# Mutating a minibinder against tRNA(adenine(34)) deaminase

The target is tRNA(adenine(34)) deaminase from Actinomycetes.

Target sequence: MEPYDAVGLALSVADEGLAAGEMPIGAVVFDDEQILGRAHTQEKALGRRIVHADLLAMQQADEALGFTRPNGILTLAVNLEPCLMCMGAAITLGVRRVWFALPSPNDGAAALVESWLPPQELPYFAKPREIRGGIRSGEARAQFAAYAAGDGPAGMRAWAGGLASM

Starting binder: QKLKITKRDLRFLERYGLKNAEIVVKAIIARAKRVAATGVGDDDDDDVSTEMSAKELRALAKKIVAEKKKKQ

Structure prediction before any mutation:
């Protein structure tokens, strides 16, 4: 799947999250053309901090694969740069490509993981070979602008407004 | 009710609709609605758009998937 189309799927999931009153962050995980995970933020619905869209999508893919190897290149697409927790999950799951729209200045970990030099003895937890942002970023900014203009909590609206302004 | 559907949207459906038809259709509808509301994302796409409803797009998706199955 091309990066543009893959991030397009994540943007669609983020729109579903926005309609549900969540922060508009959406993610998909796929193996070549098979979608294995598709989730948006559910922090409001679940009342939890360790519940990210990309983590949920990767958990769904992990369930679908079990201990089998993916048939192709496992890819995470997300409309916002993954945090360190989610990049760690991507490494653990064997995600080879991470494609995202909007950088996340406060908690984004793409650059950190890209520069990370793993210990010599990590043959099973390789970092992704491709980490690429800026794909359809204007559309992601528009989603965060819509959240900021909505009726969510003031702190969350301010945070989304910061992302929309980049 | 009419959505502005681009040639790129149709290529997306053609390429990935066989295994993921509803997910791809949802993404096309979401993109078209977002562009209509904000103007963002309707720039250098050189494709002539077609106007259709969500129902018409789903019918087209079924037709495309059926055609691809016959070629396989």
């Amino acid at each position: 799947m091309e990066p543009y189309d893959a991030v397009g799927l994540a943007l669609s999931v983020a729109d579903e999250g926005l309609a549900a009153g969540e922060m508009p962050i959406g993610a998909v995980v796929f193996d070549d053309e098979q979608i294995l995970g598709r989730a948006h933020t559910q922090e409001k619905a679940l009342g939890r901090r360790i519940v990210h869209a990309d983590l949920l999508a990767m958990q769904q893919a992990d369930e679908a694969l079990g201990f089998t190897r993916p048939n192709g290149i496992l890819t995470l697409a997300v409309n916002l740069e993954p945090c360190l927790m989610c990049m760690g999950a991507a490494i653990t799951l064997g995600v080879r490509r991470v494609w995202f729209a909007l950088p996340s200045p406060n908690d984004g970990a793409a650059a950190l993981v890209e520069s990370w030099l793993p210990p010599q003895e990590l043959p099973y937890f390789a970092k992704p070979r491709e980490i690429r942002g800026g794909i359809r970023s204007g559309e992601a900014r528009a989603q965060f602008a819509a959240y900021a203009a909505g009726d969510g909590p003031a702190g969350m609206r301010a945070w989304a407004g910061g992302l929309a302004s980049m | 009710q009419k959505l502005k559907i681009t040639k790129r949207d149709l290529r997306f459906l053609e390429r990935y609709g066989l295994k993921n038809a509803e997910i791809v259709v949802k993404a096309i509808i979401a993109r078209a609605k977002r562009v209509a509301a904000t103007g963002v994302g309707d720039d250098d796409d050189d494709d002539v758009s077609t106007e259709m409803s969500a129902k018409e797009l789903r019918a087209l998706a079924k037709k495309i998937v059926a055609e691809k199955k016959k070629k396989q």

All structures and outcomes here are computed predictions, not laboratory measurements.

## The binder's first helix

Problem: Binder Ile23 rests against target Ile35 and Arg38. What does Ile23→Asp do?

Solution: Predicted binding is about the same, so the starting design remains the current lead. Asp23 still touches target Ile35 and forms a salt bridge with Arg38, while binder Asn20 gains a hydrogen bond to the Ile35 backbone. These gains may only offset lost hydrophobic packing.

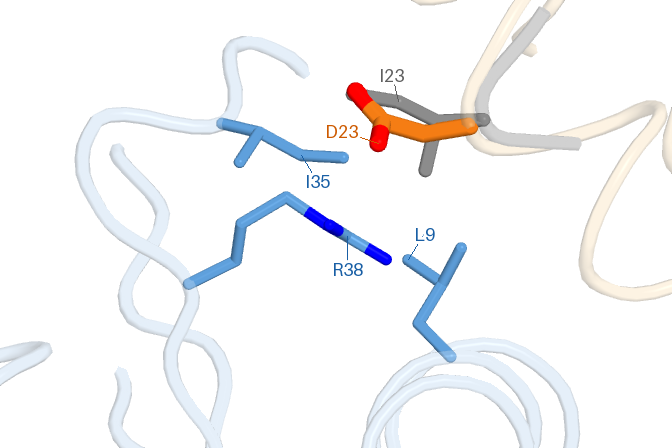
Ile23→Asp, with the old side chain gray, the new one orange, and target Leu9, Ile35 and Arg38 blue. These views use one predicted model apiece and draw its polar contacts as dashes; the text goes by what most predictions agree on, which may be fewer bonds.

Problem: Binder Arg34 forms salt bridges with target Asp15 and Glu139, near the like-charged Arg136. What follows from Arg34→Lys?

Solution: The mutation is predicted to diminish binding sharply, and no reliable bound structure emerges. Lysine keeps the charge, so arginine's reach and broad guanidinium group probably matter for spanning both acids.

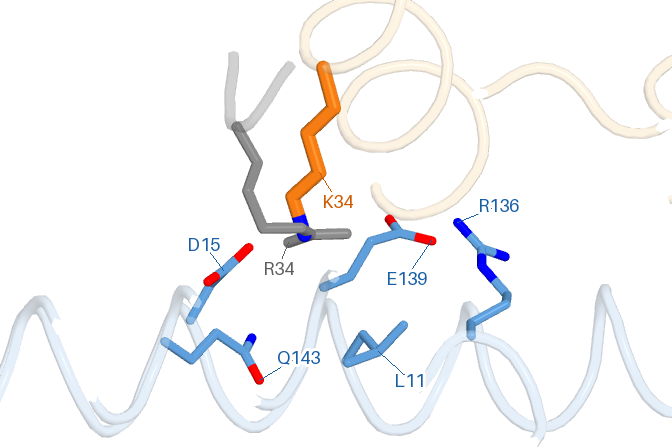
Arg34→Lys beside target Asp15, Arg136 and Glu139.

Problem: Binder Arg8 contacts target Tyr4 and Asp5, Ile23 meets target Ile35 and Arg38, and Ala27 lies against target Leu9, which binder Val24 grazes. How does Arg8→Met + Ile23→Met + Val24→Thr + Ala27→Phe fare?

Solution: The modelled interaction gets much weaker, and the binder's placement becomes uncertain. Lost charge or crowding by phenylalanine could contribute, but no single mutation can be blamed.

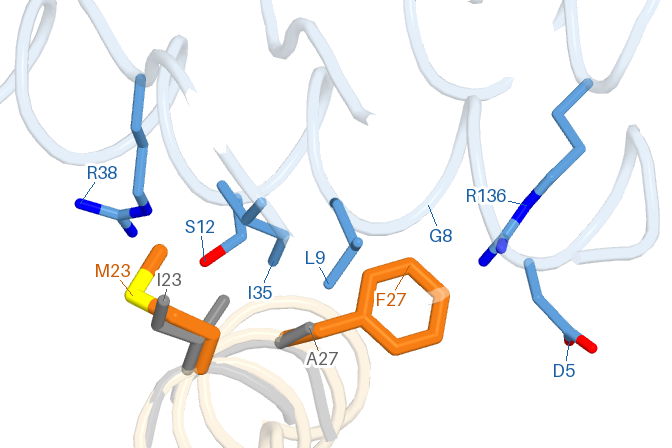
Ala27→Phe and Ile23→Met, overlaid on the earlier pose, near target Leu9, Ser12, Ile35 and Arg38.

Problem: Binder Ala30 sits against target Ser12. What is the effect of Ala30→Tyr?

Solution: It is expected to reduce affinity. Tyr30 touches target Leu11, Ser12 and Asp15 and hydrogen-bonds to Glu139, but binder Arg34 loses its bridge to Asp15, and binder Val40 leaves target Gly138. The ring seems to make its contacts at its neighbours' expense.

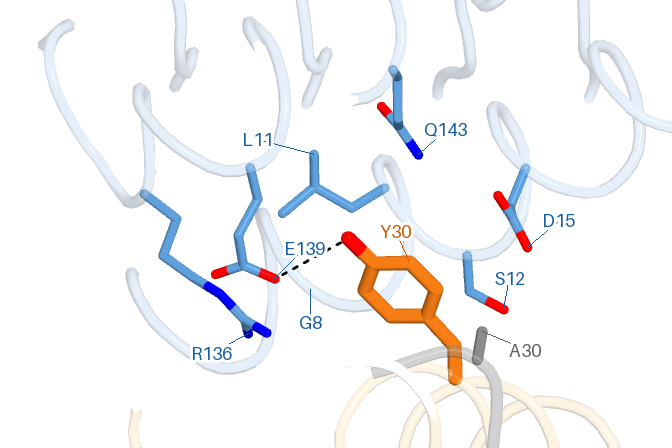
Ala30→Tyr among target Leu11, Ser12, Asp15 and Glu139.

Problem: Binder Ile23 touches target Ile35 and Arg38, Lys26 lies near that arginine, and Ala27 and Ala30 meet target Leu9 and Ser12, respectively. What comes of Ile23→Met + Lys26→His + Ala27→Gln + Ala30→Asn?

Solution: The predicted effect is strongly negative. Met23 adds target Leu9, Gln27 adds target Gly8 and Ser12, and Asn30 hydrogen-bonds to Ser12, while His26 hardly reaches the target. These contacts do not explain the loss.

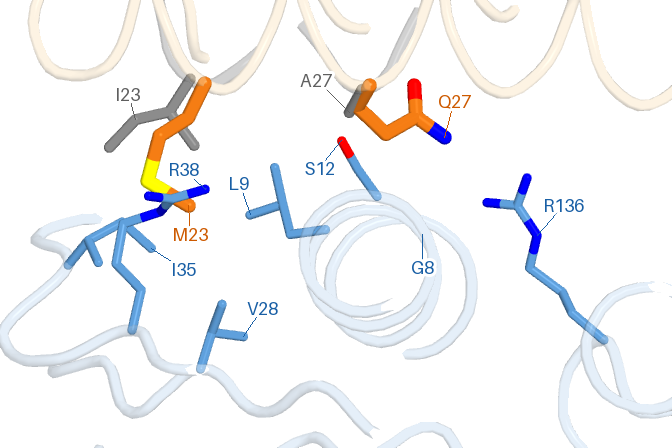
Ile23→Met and Ala27→Gln with target Gly8, Leu9, Ser12, Ile35 and Arg38.

Problem: Binder Phe12 touches target Asp5 and Leu9, Asn20 meets target Glu33 and Ile35, Ala27 also touches Leu9, and Arg34 bridges target Asp15 and Glu139. What happens with Phe12→Asn + Asn20→Ile + Ala27→Ser + Arg34→Asn?

Solution: Expected affinity falls steeply, leaving no trustworthy picture of the complex. Removing an aromatic ring and the arginine's salt bridges is a plausible cause, though the mutations' shares cannot be separated.

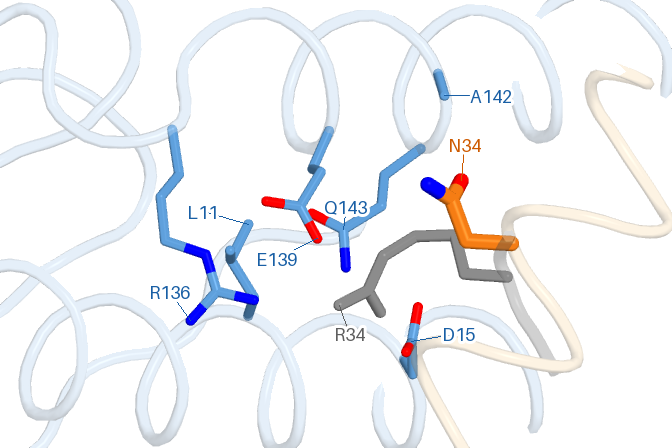
Arg34→Asn, overlaid on the earlier pose, near target Asp15, Arg136 and Glu139.

Problem: Binder Asn20 hydrogen-bonds to the backbone of target Glu33 and touches Ile35. How does Asn20→Gln compare?

Solution: The predicted effect is neutral, and the mutation is not kept. Gln20 retains the Ile35 contact without the hydrogen bond, suggesting that this bond is dispensable.

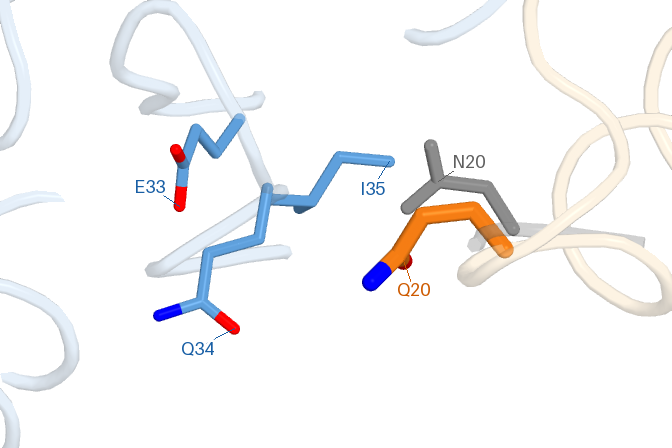
Asn20→Gln beside target Glu33, Gln34 and Ile35.

## The binder's loop and second helix

Problem: Gly41, in the binder's loop, just brushes target Glu139. What does Gly41→Ser do?

Solution: Modelled binding holds steady, so the starting design stays. Ser41 makes no lasting target contact, which may explain the tolerance, although binder Tyr16 and Asn20 lose touch with target Glu33.

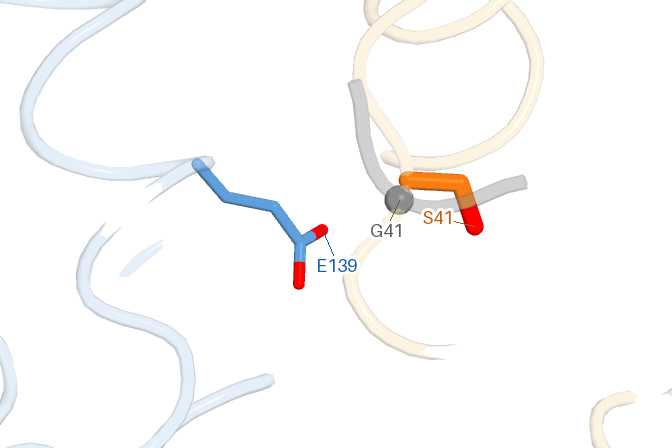
Gly41→Ser near target Glu139.

Problem: Lys68, on the binder's second helix, has no persistent contact with the target. What follows from Lys68→Leu?

Solution: It is predicted to boost binding, and this mutant becomes the current lead. Leu68 has no persistent target contact either, so the contacts offer no explanation. An effect on the binder's own fold is possible.

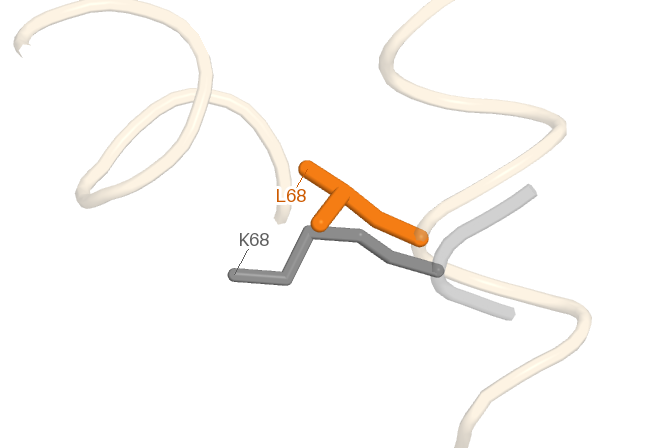
Lys68→Leu, with no target residue close enough to draw.

## Facing target Arg38, Ser12 and Glu139

Problem: In the current lead, binder Ile23 leans on target Ile35 and Arg38. What does Ile23→Met do by itself?

Solution: The modelled interaction gets far weaker, with no dependable binding geometry. Since aspartate is tolerated here, methionine's longer, flexible chain may be the difficulty. It could also have hurt the earlier combinations containing it.

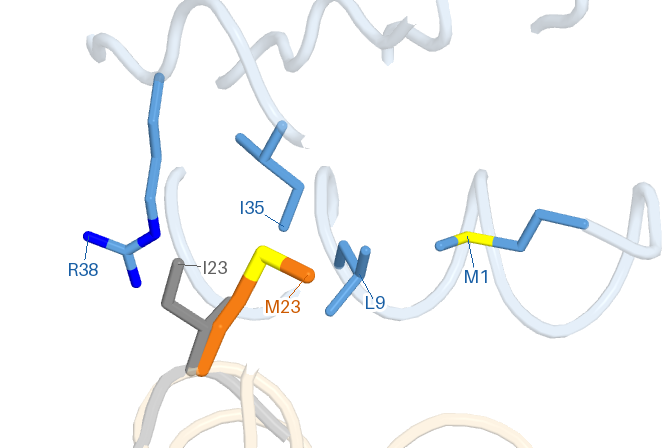
Ile23→Met, overlaid on the earlier pose, near target Leu9, Ile35 and Arg38.

Problem: Binder Ala30 contacts target Ser12. How does Ala30→Arg fare?

Solution: It is expected to reduce affinity greatly, and the binder cannot be placed with confidence. As with tyrosine, the side chain is probably too bulky, despite the target acids nearby.

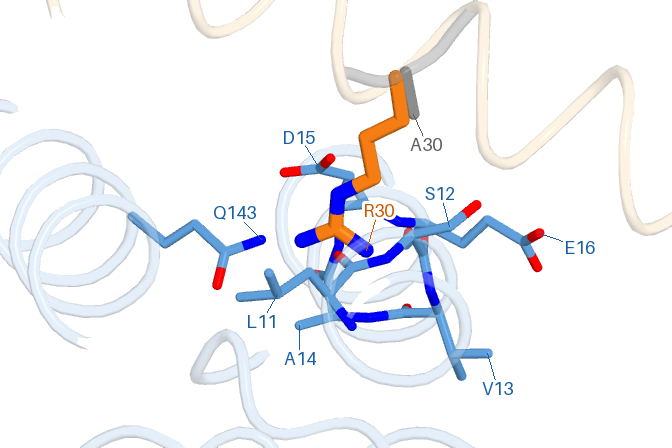
Ala30→Arg, overlaid on the earlier pose, near target Ser12, Asp15 and Glu16.

Problem: Binder Arg34 pairs with target Asp15 and Glu139. What happens with Arg34→His?

Solution: Predicted binding drops heavily. His34 touches Glu139 but forms neither salt bridge, and a new bridge from binder Lys26 to target Glu16 does not compensate. Shorter and mostly uncharged, histidine appears unable to link the acids.

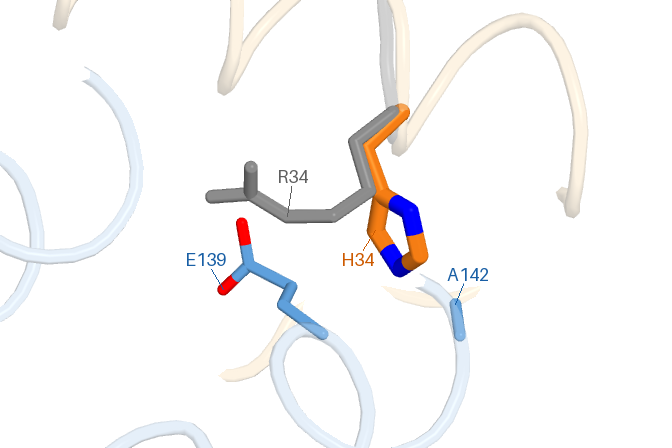
Arg34→His, with the old binder overlaid on the new pose, near target Glu139 and Ala142.

Problem: Val40, in the binder's loop, nestles against target Gly138, Glu139 and Ala142. What is the effect of Val40→His?

Solution: The predicted effect is severely negative, and the bound arrangement is unresolved. A larger, more polar ring may fit poorly where compact valine lies against the target helix.

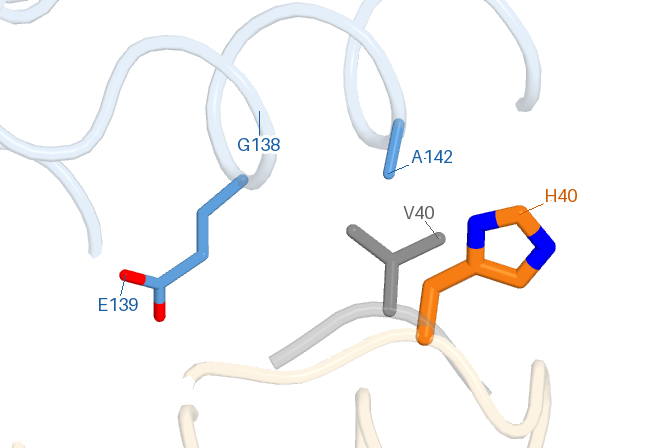
Val40→His, overlaid on the earlier pose, near target Gly138, Glu139 and Ala142.

Problem: Binder Ala30 still rests on target Ser12. What does Ala30→Ser do?

Solution: It is expected to enhance affinity and joins Lys68→Leu in the current lead. Ser30 keeps the Ser12 contact and adds a hydrogen bond to target Asp15. Its hydroxyl seems small enough to reach that acid without disturbing binder Arg34.

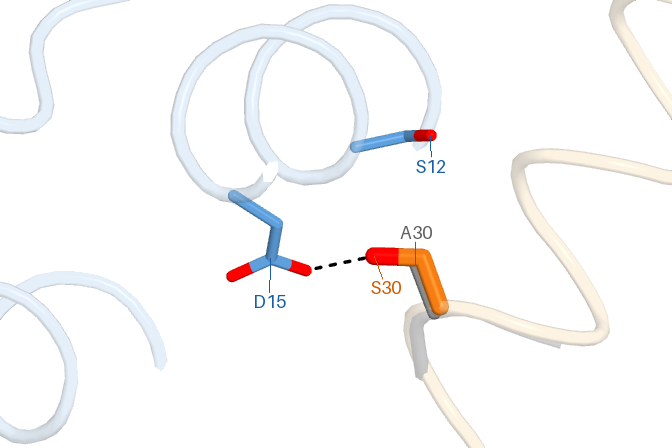
Ala30→Ser beside target Ser12 and Asp15.

## Along the target's N-terminal helix and nearby strand

Problem: In the current lead, binder Arg8 lies against target Tyr4. How does Arg8→Val compare?

Solution: The modelled interaction weakens markedly. Val8 still touches Tyr4, and binder Asp42 gains a hydrogen bond to it. Packing alone seems insufficient, perhaps because the nearby target Glu2 and Asp5 favor a positive charge.

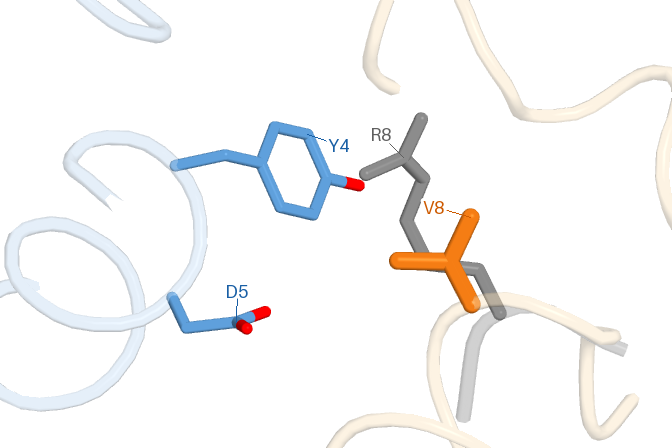
Arg8→Val beside target Tyr4 and Asp5.

Problem: Binder Phe12 covers target Asp5 and Leu9. What follows from Phe12→Tyr?

Solution: It is predicted to diminish binding greatly. Tyr12 keeps the Asp5 contact but loses Leu9, so accommodating the hydroxyl may pull the ring off its hydrophobic partner.

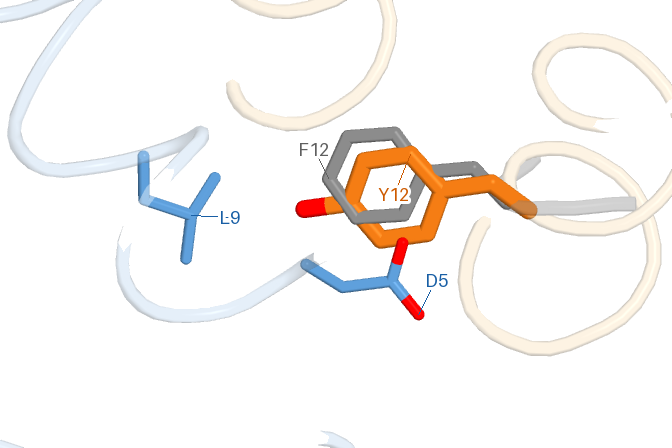
Phe12→Tyr beside target Asp5 and Leu9.

Problem: Binder Ile23 touches target Ile35 and Arg38, binder Lys26 sits near that arginine's like charge, and the binder's loop residues Asp44 and Ser53 have no stable target contact. What comes of Ile23→Asp + Lys26→Asp + Asp44→Pro + Ser53→Thr?

Solution: The predicted effect is positive, and all four mutations enter the current lead. Asp23 forms a salt bridge with target Arg38. Asp26 makes a backbone hydrogen bond with target Ser12, though it lies near the like-charged Glu16. Pro44 and Thr53 remain without stable target contacts, while binder Arg8 regains its bridge to target Asp5.

Replacing repulsion with attraction around Arg38 may help. However, Ile23→Asp alone is neutral in the starting design, and no individual mutation can take the credit.

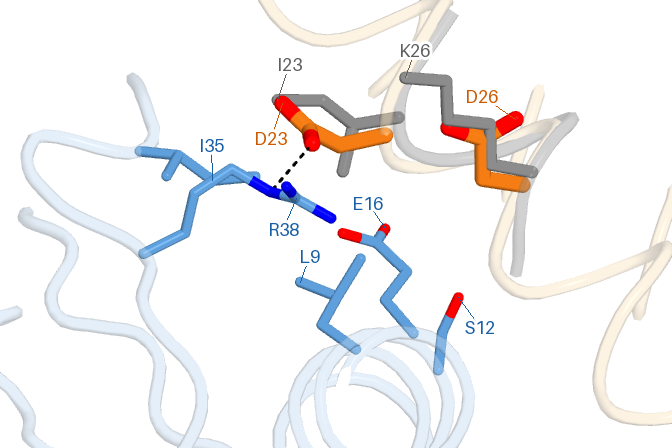
Ile23→Asp and Lys26→Asp with target Ser12, Glu16, Ile35 and Arg38.

Problem: Binder Arg8 now forms salt bridges with target Glu2 and Asp5 and touches Tyr4. What does Arg8→Trp do?

Solution: Expected affinity is much lower, and no credible docked structure results. Tryptophan cannot form salt bridges, which, together with the valine result, suggests a need for positive charge here.

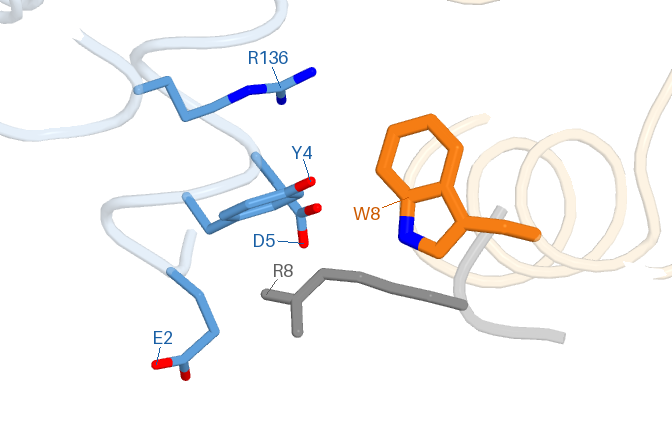
Arg8→Trp near target Glu2, Tyr4 and Asp5.

## The whole interface

The best design carries Ile23→Asp + Lys26→Asp + Ala30→Ser + Asp44→Pro + Ser53→Thr + Lys68→Leu. Its predicted binding is far stronger than the starting design's, and its interface is modelled with confidence.

Final binder: QKLKITKRDLRFLERYGLKNAEDVVDAIISRAKRVAATGVGDDPDDDVSTEMTAKELRALAKKIVAELKKKQ

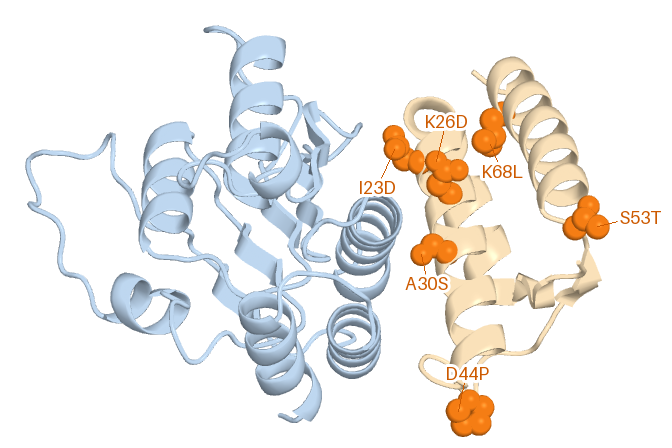
The final complex, with the target pale blue, the binder pale orange, and side chains that differ from the start as orange spheres.

The predictions favor a binder helix with an arginine at each end of its contact face: Arg8 for target Glu2, Tyr4 and Asp5, and Arg34 for target Asp15 and Glu139. Between them, they favor a nonpolar ring at position 12 against target Leu9, and a small hydrogen-bond donor at 30 beside target Ser12 and Asp15. Compact Val40 suits the surface at target Gly138 and Glu139.

Near target Arg38, binder position 23 accepts isoleucine or aspartate, and aspartates at 23 and 26 are favored as part of a combination. Binder positions 20 and 41 tolerate the modest changes tried, and Leu68 helps for reasons the contacts do not reveal.

The predictions argue against replacing either arginine, even with lysine at 34. They also disfavor bulk at 30, methionine at 23, tyrosine at 12 and histidine at 40.